Researcher: The target is a MORN repeat protein from Nocardiopsis: MRRVREEEVEYPDDTYTLLDGDLFTGEVVEYEDGVAVELTTYHEGIAEGPRLSWNEDGQLISQGYMGRLIGAVGPWHEWDRDGNLIREIVFDEAGNIRLIREWDAHGNFSGEEKRKPYRIPRSVRTGDRGPLRWR

The starting binder is a nanobody: EVQLVESGGGLVQPGGSLTLSCAASGSTKGISQTAWYRQAPGKKRELVAGIAIYGNTPYMDSVKGRFTISRDNAKNSVYLQMNSLRAEDTAVYYCAALKFSGTFTNYWGQGTLVTVSS

Here is the predicted structure of the unmutated complex.
């Protein structure tokens, strides 16, 4: 898996990511003050695959997947600074939001919104709360 | 901050048409989806139509074939063309934008009233 810094790539339009003039396949990482703050996976110049964000202390705050030429797909998870899951947004395979769930800092469920037509894939119903391993 | 301003609501007869507009301003980079919601009195807010950054346009079943969502990126605007309007389409219509910047944030407009009545 090729990994490059965000400043090494070009975005000649809002759709394609290039490395040295070629459609990029791999991971693009943005750093702030030496700390990774965003990772986006690309395939042939288009965002597709894992996308992660961290705060300035290196703690994971957002994780999900990009669908090729769709945007966010499947479950996306967000955490607070103490590592508590605070939000899940589920996108269907066409990129539509189908479910939003929220929790407070103590892990107590605090809200849910379902959107029709509604079909949650089985894996999403159980919630994948684990961070991706990207090292 | 993203500001969303809806316009185009009003009174229309059954079978008539209206075009709603949603103009976005402020920090609009990172908006991944824009959508129209509606809320009739005593009812839950419901998604009417959405448009993703790559052009996917979901519609609720009852408006399919009658409503069309579209986007003008140069004007940072999203439109809802509503044709063959029915009394059950009467509601306050809201524009919403989902922006990703480290995490997802929803932004909402103030709403515009559509009344379908003879």
């Amino acid at each position: 898996m090729r990994r490059v810094r965000e400043e090494e790539v070009e975005y000649p339009d809002d759709t394609y990511t290039l490395l040295d003039g070629d459609l990029f396949t791999g991971e693009v990482v943005e750093y702030e003050d030496g700390v990774a703050v965003e990772l986006t996976t690309y395939h042939e110049g288009i965002a597709e695959g894992p996308r992660l964000s961290w705060n300035e202390d290196g703690q994971l705050i957002s994780q999900g997947y990009m669908g090729r030429l769709i945007g966010a797909v499947g479950p996306w998870h967000e955490w607070d600074r103490d590592g508590n899951l605070i939000r899940e947004i589920v996108f269907d395979e066409a990129g539509n939001i189908r479910l939003i769930r929220e929790w407070d800092a103590h892990g107590n469920f605090s809200g849910e919104e379902k959107r029709k037509p509604y079909r949650i894939p089985r894996s999403v119903r159980t919630g994948d709360r684990g961070p991706l391993r990207w090292r | 901050e993203v500001q969303l301003v809806e316009s185009g609501g009003g009174l229309v007869q059954p079978g008539g048409s209206l075009t709603l507009s949603c103009a976005a301003s402020g920090s609009t980079k990172g908006i991944s989806q824009t959508a129209w919601y509606r809320q009739a009195p005593g009812k839950k807010r419901e998604l009417v139509a959405g448009i993703a950054i790559y052009g996917n346009t979901p519609y609720m079943d009852s408006v399919k074939g009658r409503f069309t969502i579209s986007r003008d990126n140069a004007k940072n605007s999203v439109y809802l063309q509503m044709n063959s309007l029915r009394a059950e389409d009467t509601a306050v219509y809201y524009c919403a934008a989902l922006k990703f910047s480290g995490t997802f944030t929803n932004y909402w407009g103030q709403g515009t009233l559509v009344t379908v009545s003879s």

How does it sit?

Modeller: The structures and every shift in binding are predictions, not measurements. Numbering runs sequentially along each chain, without an antibody scheme.

The binder's CDR3 loop lies across the target's strands. Its Leu98 rests on target Phe91 and Ile97, its Phe100 on target Arg51 and Trp76, and its Thr103 on target Ile61 and Glu78. Its Phe104 meets target Trp76, Ile89 and Phe91, while the loop's backbone hydrogen-bonds to target Ser53, Glu78 and Arg87.

In CDR2, Tyr54 covers target loop residues Leu69 and Ile70. Binder Gln33 and Asn56 hydrogen-bond to the target backbone at Gly95 and Ala94 respectively, and framework Tyr37 bonds to target Arg115.

Researcher: What does Y54R+N56R do in CDR2?

Modeller: It is less likely to bind, by the model, so the start remains the baseline. Two long, charged side chains replace the ring on target Leu69 and Ile70 and the amide bonded to target Ala94. Arginine may suit that greasy loop poorly, but the candidate cannot be placed reliably, so its contacts are unknown.

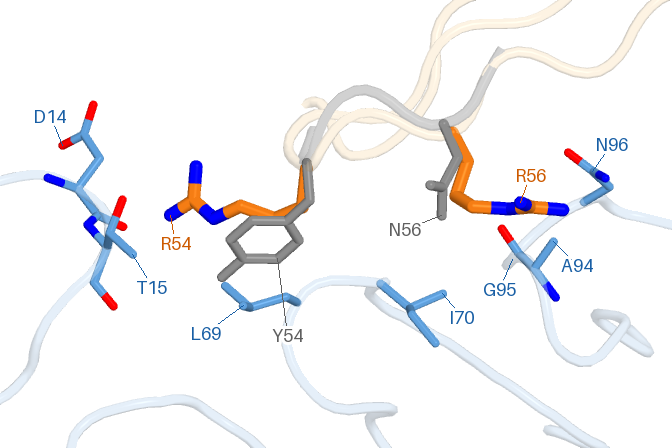
Y54R+N56R is overlaid on the baseline pose near target Leu69, Ile70 and Ala94, with old side chains gray, new ones orange and target residues blue. The close-ups each come from a single predicted structure, whose polar contacts are dashed; the description keeps to bonds found in a majority of the models.

Researcher: And Y54T+F100P, spanning CDR2 and CDR3?

Modeller: The model rates binding less likely. The rings that met target Leu69, Ile70, Arg51 and Trp76 are gone, and proline may also distort CDR3. No dependable pose emerges, and the two effects cannot be separated.

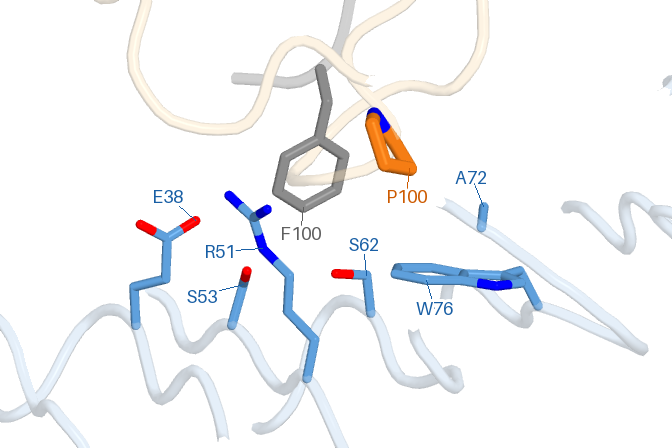
F100P is shown with target Arg51 and Trp76.

Researcher: What about F104L alone, in CDR3?

Modeller: That lowers the predicted chance of binding. Leucine is still hydrophobic, so the patch at target Trp76, Ile89 and Phe91 probably prefers a broad, flat ring. This is an inference, since the new pose is uncertain.

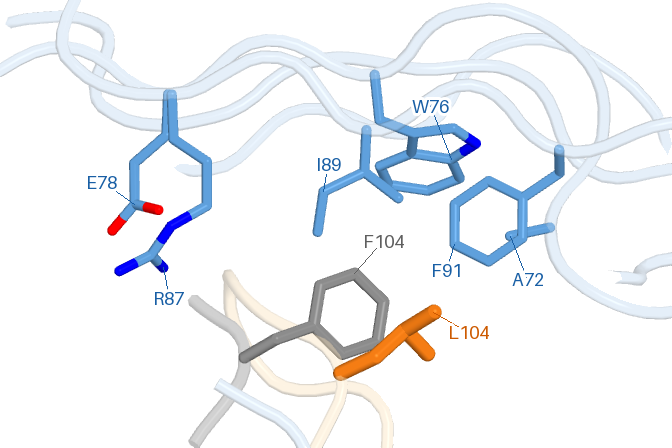
F104L appears among target Trp76, Ile89 and Phe91.

Researcher: How does L98A fare in the same loop?

Modeller: It too is less likely to bind, by the model. The candidate finds no clear placement, but alanine is presumably too short to reach target Phe91 and Ile97 as leucine does.

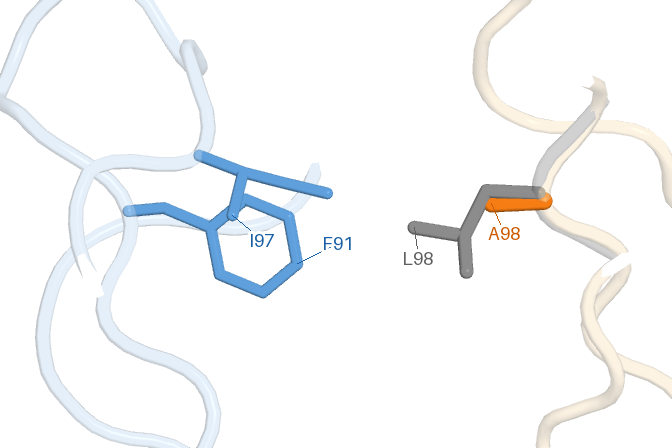
L98A is laid onto the baseline pose beside target Phe91 and Ile97.

Researcher: Suppose CDR3 takes T103N+F104Y.

Modeller: Predicted binding becomes less likely. Asparagine lacks threonine's methyl group near target Ile61, and tyrosine brings a hydroxyl to the ring that met target Ile89 and Phe91. Either gain in polarity could be costly, though there is no trustworthy pose to check.

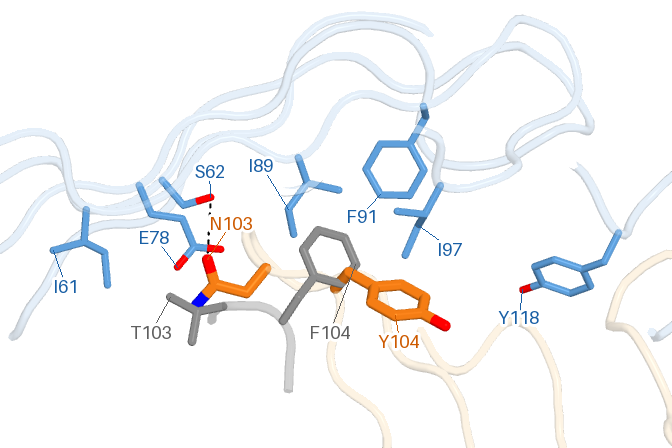
T103N+F104Y is drawn with target Ile61, Glu78, Ile89 and Phe91.

Researcher: What happens with Y54T+F100N?

Modeller: By the model, it is less likely to bind than the baseline. Small polar residues replace the aromatics on target Leu69, Ile70, Arg51 and Trp76. The geometry is unresolved, but lost ring packing would fit both this candidate and the proline version.

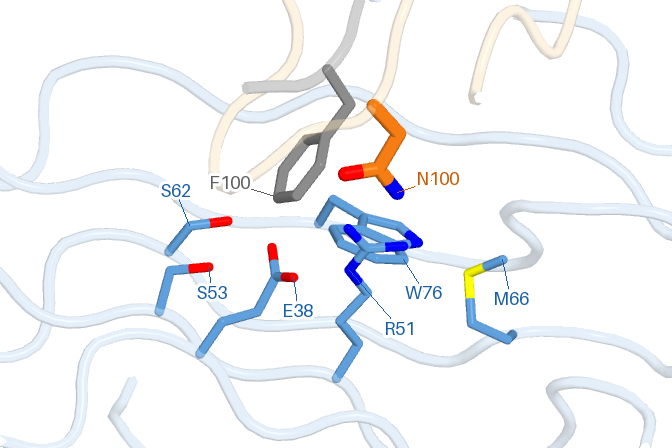
F100N is shown near target Arg51, Ser62 and Trp76.

Researcher: And P58N+T105G, in CDR2 and CDR3?

Modeller: The model again finds binding less likely, leaving the start as the baseline. Binder Pro58 only grazes target Asn96, as binder Thr105 does target Arg87. Such faint contacts don't explain the result, and the new ones cannot be established.

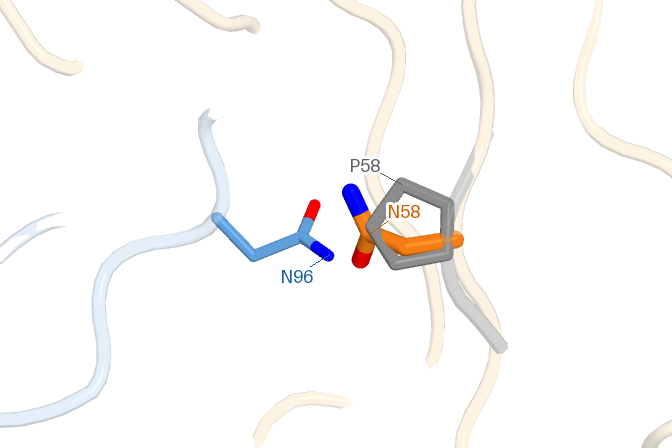
P58N is superimposed on the baseline pose next to target Asn96.

Researcher: What does A52N do in CDR2?

Modeller: This candidate is far more likely to bind, by the model, and becomes the baseline. Alanine made no lasting contact, whereas asparagine hydrogen-bonds to the backbone of target Ile70. The pose shifts: binder Tyr54 gains target Thr15, and binder Asn56 moves its bond from the target backbone at Ala94 to Leu69. A short amide suits exposed loop backbone and plausibly anchors CDR2 there.

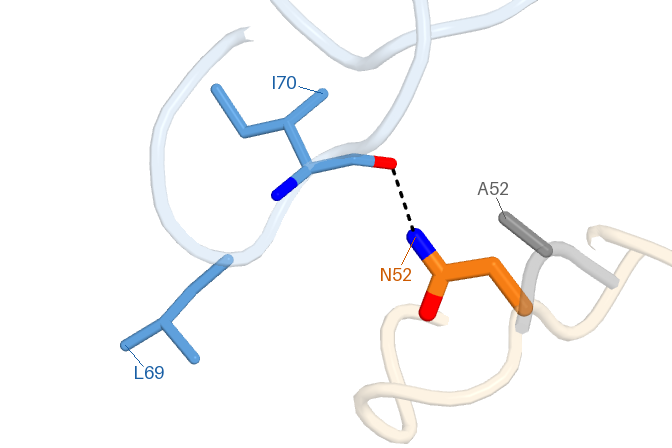
A52N appears beside target Leu69 and Ile70.

Researcher: On that baseline, how about S32L+P58N, in CDR1 and CDR2?

Modeller: The predicted likelihood of binding rises, and both changes carry forward. Binder Leu32 brushes target Met66 and Ala72, where serine had no regular partner. Binder Pro58 lay against target Asn96; asparagine hydrogen-bonds to it and leans on target Ala94.

Binder Gln33 also switches its bond from target Gly95 to Asn96, while framework Leu47 meets target Asn96 and pairs backbones with target Lys116. P58N now has a different companion change and baseline, so its own contribution remains unknown.

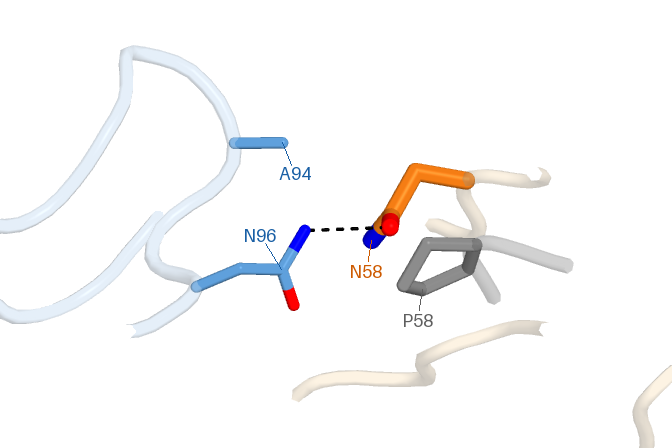
P58N is drawn with target Ala94 and Asn96.

Researcher: What comes of Y54F+F104L?

Modeller: Binding is far less likely, by the model. Binder Phe54 keeps all of tyrosine's packing partners. Binder Leu104 still touches target Trp76, Ile89 and Phe91, but loses target Ala72 and the backbone bond to target Glu78. Elsewhere, binder Gln33 and Leu47 lose their hydrogen bonds, and binder Asn58 leaves target Ala94. F104L is the likelier cause, given its result alone, though the missing hydroxyl at position 54 may contribute.

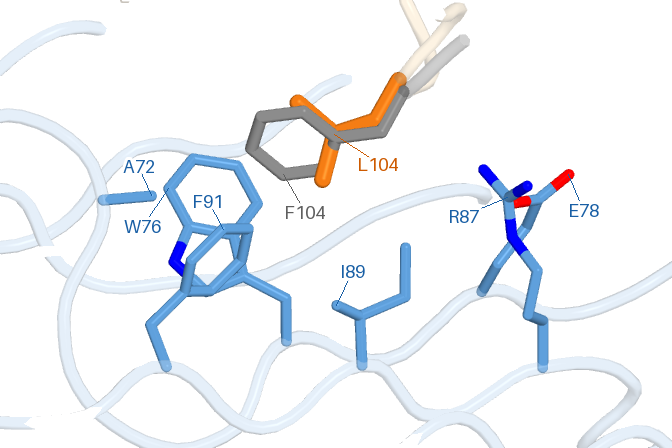
F104L is shown with target Ala72, Trp76, Glu78, Ile89 and Phe91.

Researcher: And T103L+N106E, both in CDR3?

Modeller: The model makes this pair more likely to bind, so it joins the baseline. In the current pose, binder Thr103 rests only on target Glu78, and leucine reaches target Ile61 too. Binder Glu106 turns asparagine's hydrogen bond with target Arg115 into a salt bridge and lies against target Ile97. Binder Tyr54 gives up target Ile70. Added hydrophobic contact, charge pairing or both could explain the gain.

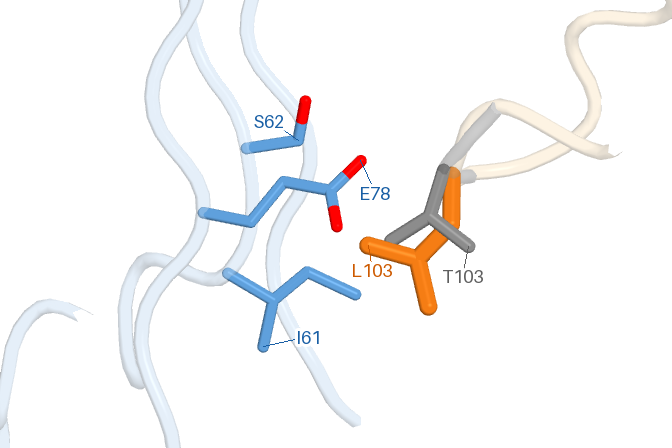
T103L appears near target Ile61, Ser62 and Glu78.

Researcher: How does G50D+L98F do, in CDR2 and CDR3?

Modeller: Its modelled chance of binding falls sharply. Binder position 50 has no consistent target contact before or after, and phenylalanine loses leucine's hold on target Phe91. The hydrogen bonds from binder Gln33 and Leu47 disappear, along with Tyr37's packing against target Arg115. Extra bulk at either site, or a poorly accommodated charge, may unsettle the interface.

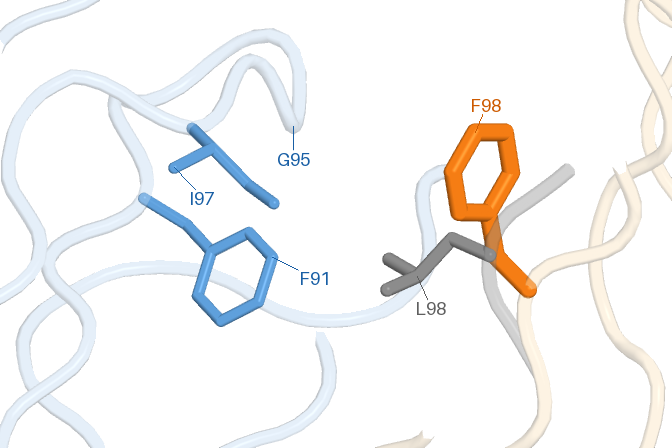
L98F is drawn with target Phe91, Gly95 and Ile97.

Researcher: What about N52L by itself?

Modeller: It is less likely to bind, by the model. Binder Asn52 bonds to the target backbone at both Leu69 and Ile70 in this baseline. Leucine is similar in size and touches target Ile70, but its side chain cannot hydrogen-bond. Binder Leu98 gains target Ile97, while binder Gln33 loses its bond to target Asn96. Together with alanine's showing, this suggests that the amide matters beyond filling space.

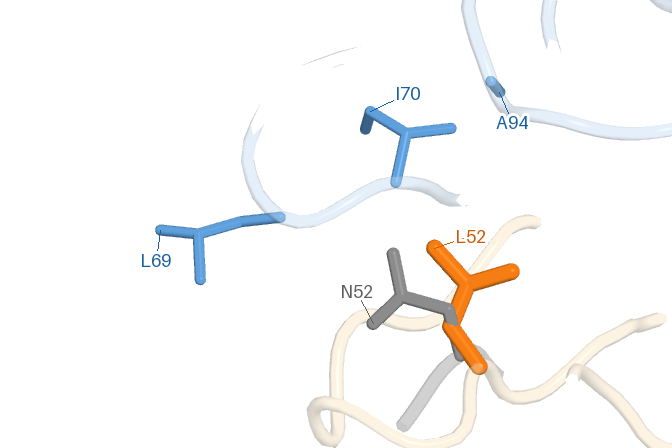
N52L is shown beside target Leu69, Ile70 and Ala94.

Researcher: And N56F+E106Y, in CDR2 and CDR3?

Modeller: The model judges it much less likely to bind. The rings touch target Leu69 and Ile97 respectively, but the bond to target Leu69's backbone and the salt bridge to target Arg115 are gone. Framework Glu46 and Leu47 also lose contacts with target Lys116. Packing apparently fails to replace the polar pairings, though neither change is isolated.

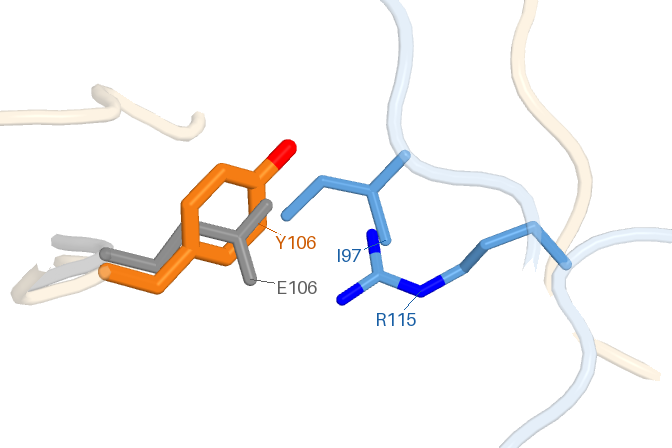
E106Y appears with target Ile97 and Arg115.

Researcher: What does F100Y+L103W do in CDR3?

Modeller: It is about as likely to bind, by the model, and the baseline stays. Binder Tyr100 keeps the ring's contacts with target Arg51, Ser62 and Trp76 and adds hydrogen bonds to target Ser53 and Ser62. Binder Trp103 retains target Ile61 but trades target Glu78 for Ile86. Binder Gly102 loses its backbone bond to target Ser53, so gains and losses may cancel.

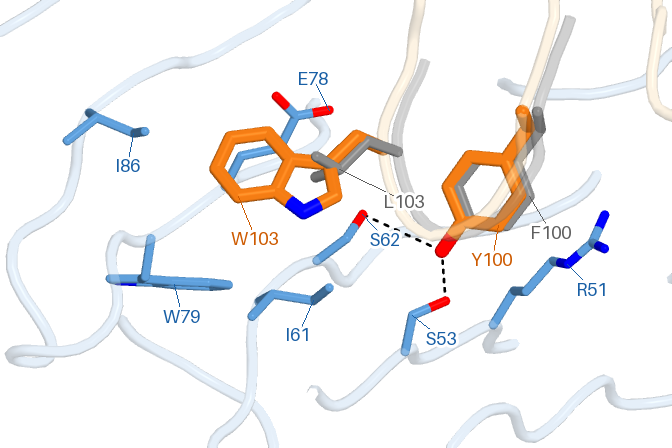
F100Y+L103W is shown among target Arg51, Ser53, Ile61, Ser62, Glu78 and Ile86.

Researcher: Which design comes out best overall?

Modeller: The one carrying S32L+A52N+P58N+T103L+N106E. It is far more likely to bind than the start, by the model, and its interface is predicted with confidence.

Its sequence is: EVQLVESGGGLVQPGGSLTLSCAASGSTKGILQTAWYRQAPGKKRELVAGINIYGNTNYMDSVKGRFTISRDNAKNSVYLQMNSLRAEDTAVYYCAALKFSGLFTEYWGQGTLVTVSS

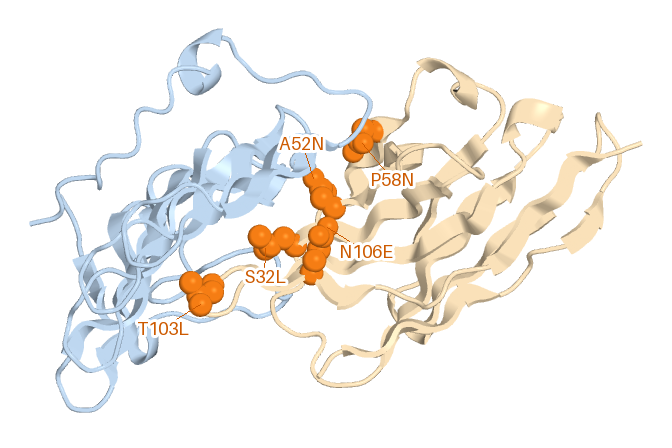
The whole final complex has the target in pale blue, the binder in pale orange and the side chains that differ from the start as orange spheres.

Researcher: So what does this target want from a binder?

Modeller: The predictions favor a hydrophobic CDR3 across the strands. That means phenylalanine at binder position 104 against target Trp76, Ile89 and Phe91, leucine at 98 on target Phe91, and an aromatic at 100 over target Arg51 and Trp76. At 103, a sizeable nonpolar side chain reaches target Ile61.

Around that core, they favor matched polar groups, most clearly binder Asn52 on the target backbone at Leu69 and Ile70. Support for the rest comes only from paired changes: binder Tyr54 and Asn56 on that same loop, binder Asn58 at target Asn96, binder Leu32 on target Met66, and binder Glu106 opposite target Arg115.

They disfavor shrinking binder positions 98 or 104 and replacing the amide at 52 with a hydrocarbon. In combination, they also disfavor removing the rings at 54 and 100, placing arginines at 54 and 56, putting aspartate at 50 with phenylalanine at 98, and swapping the polar groups at 56 and 106 for aromatics.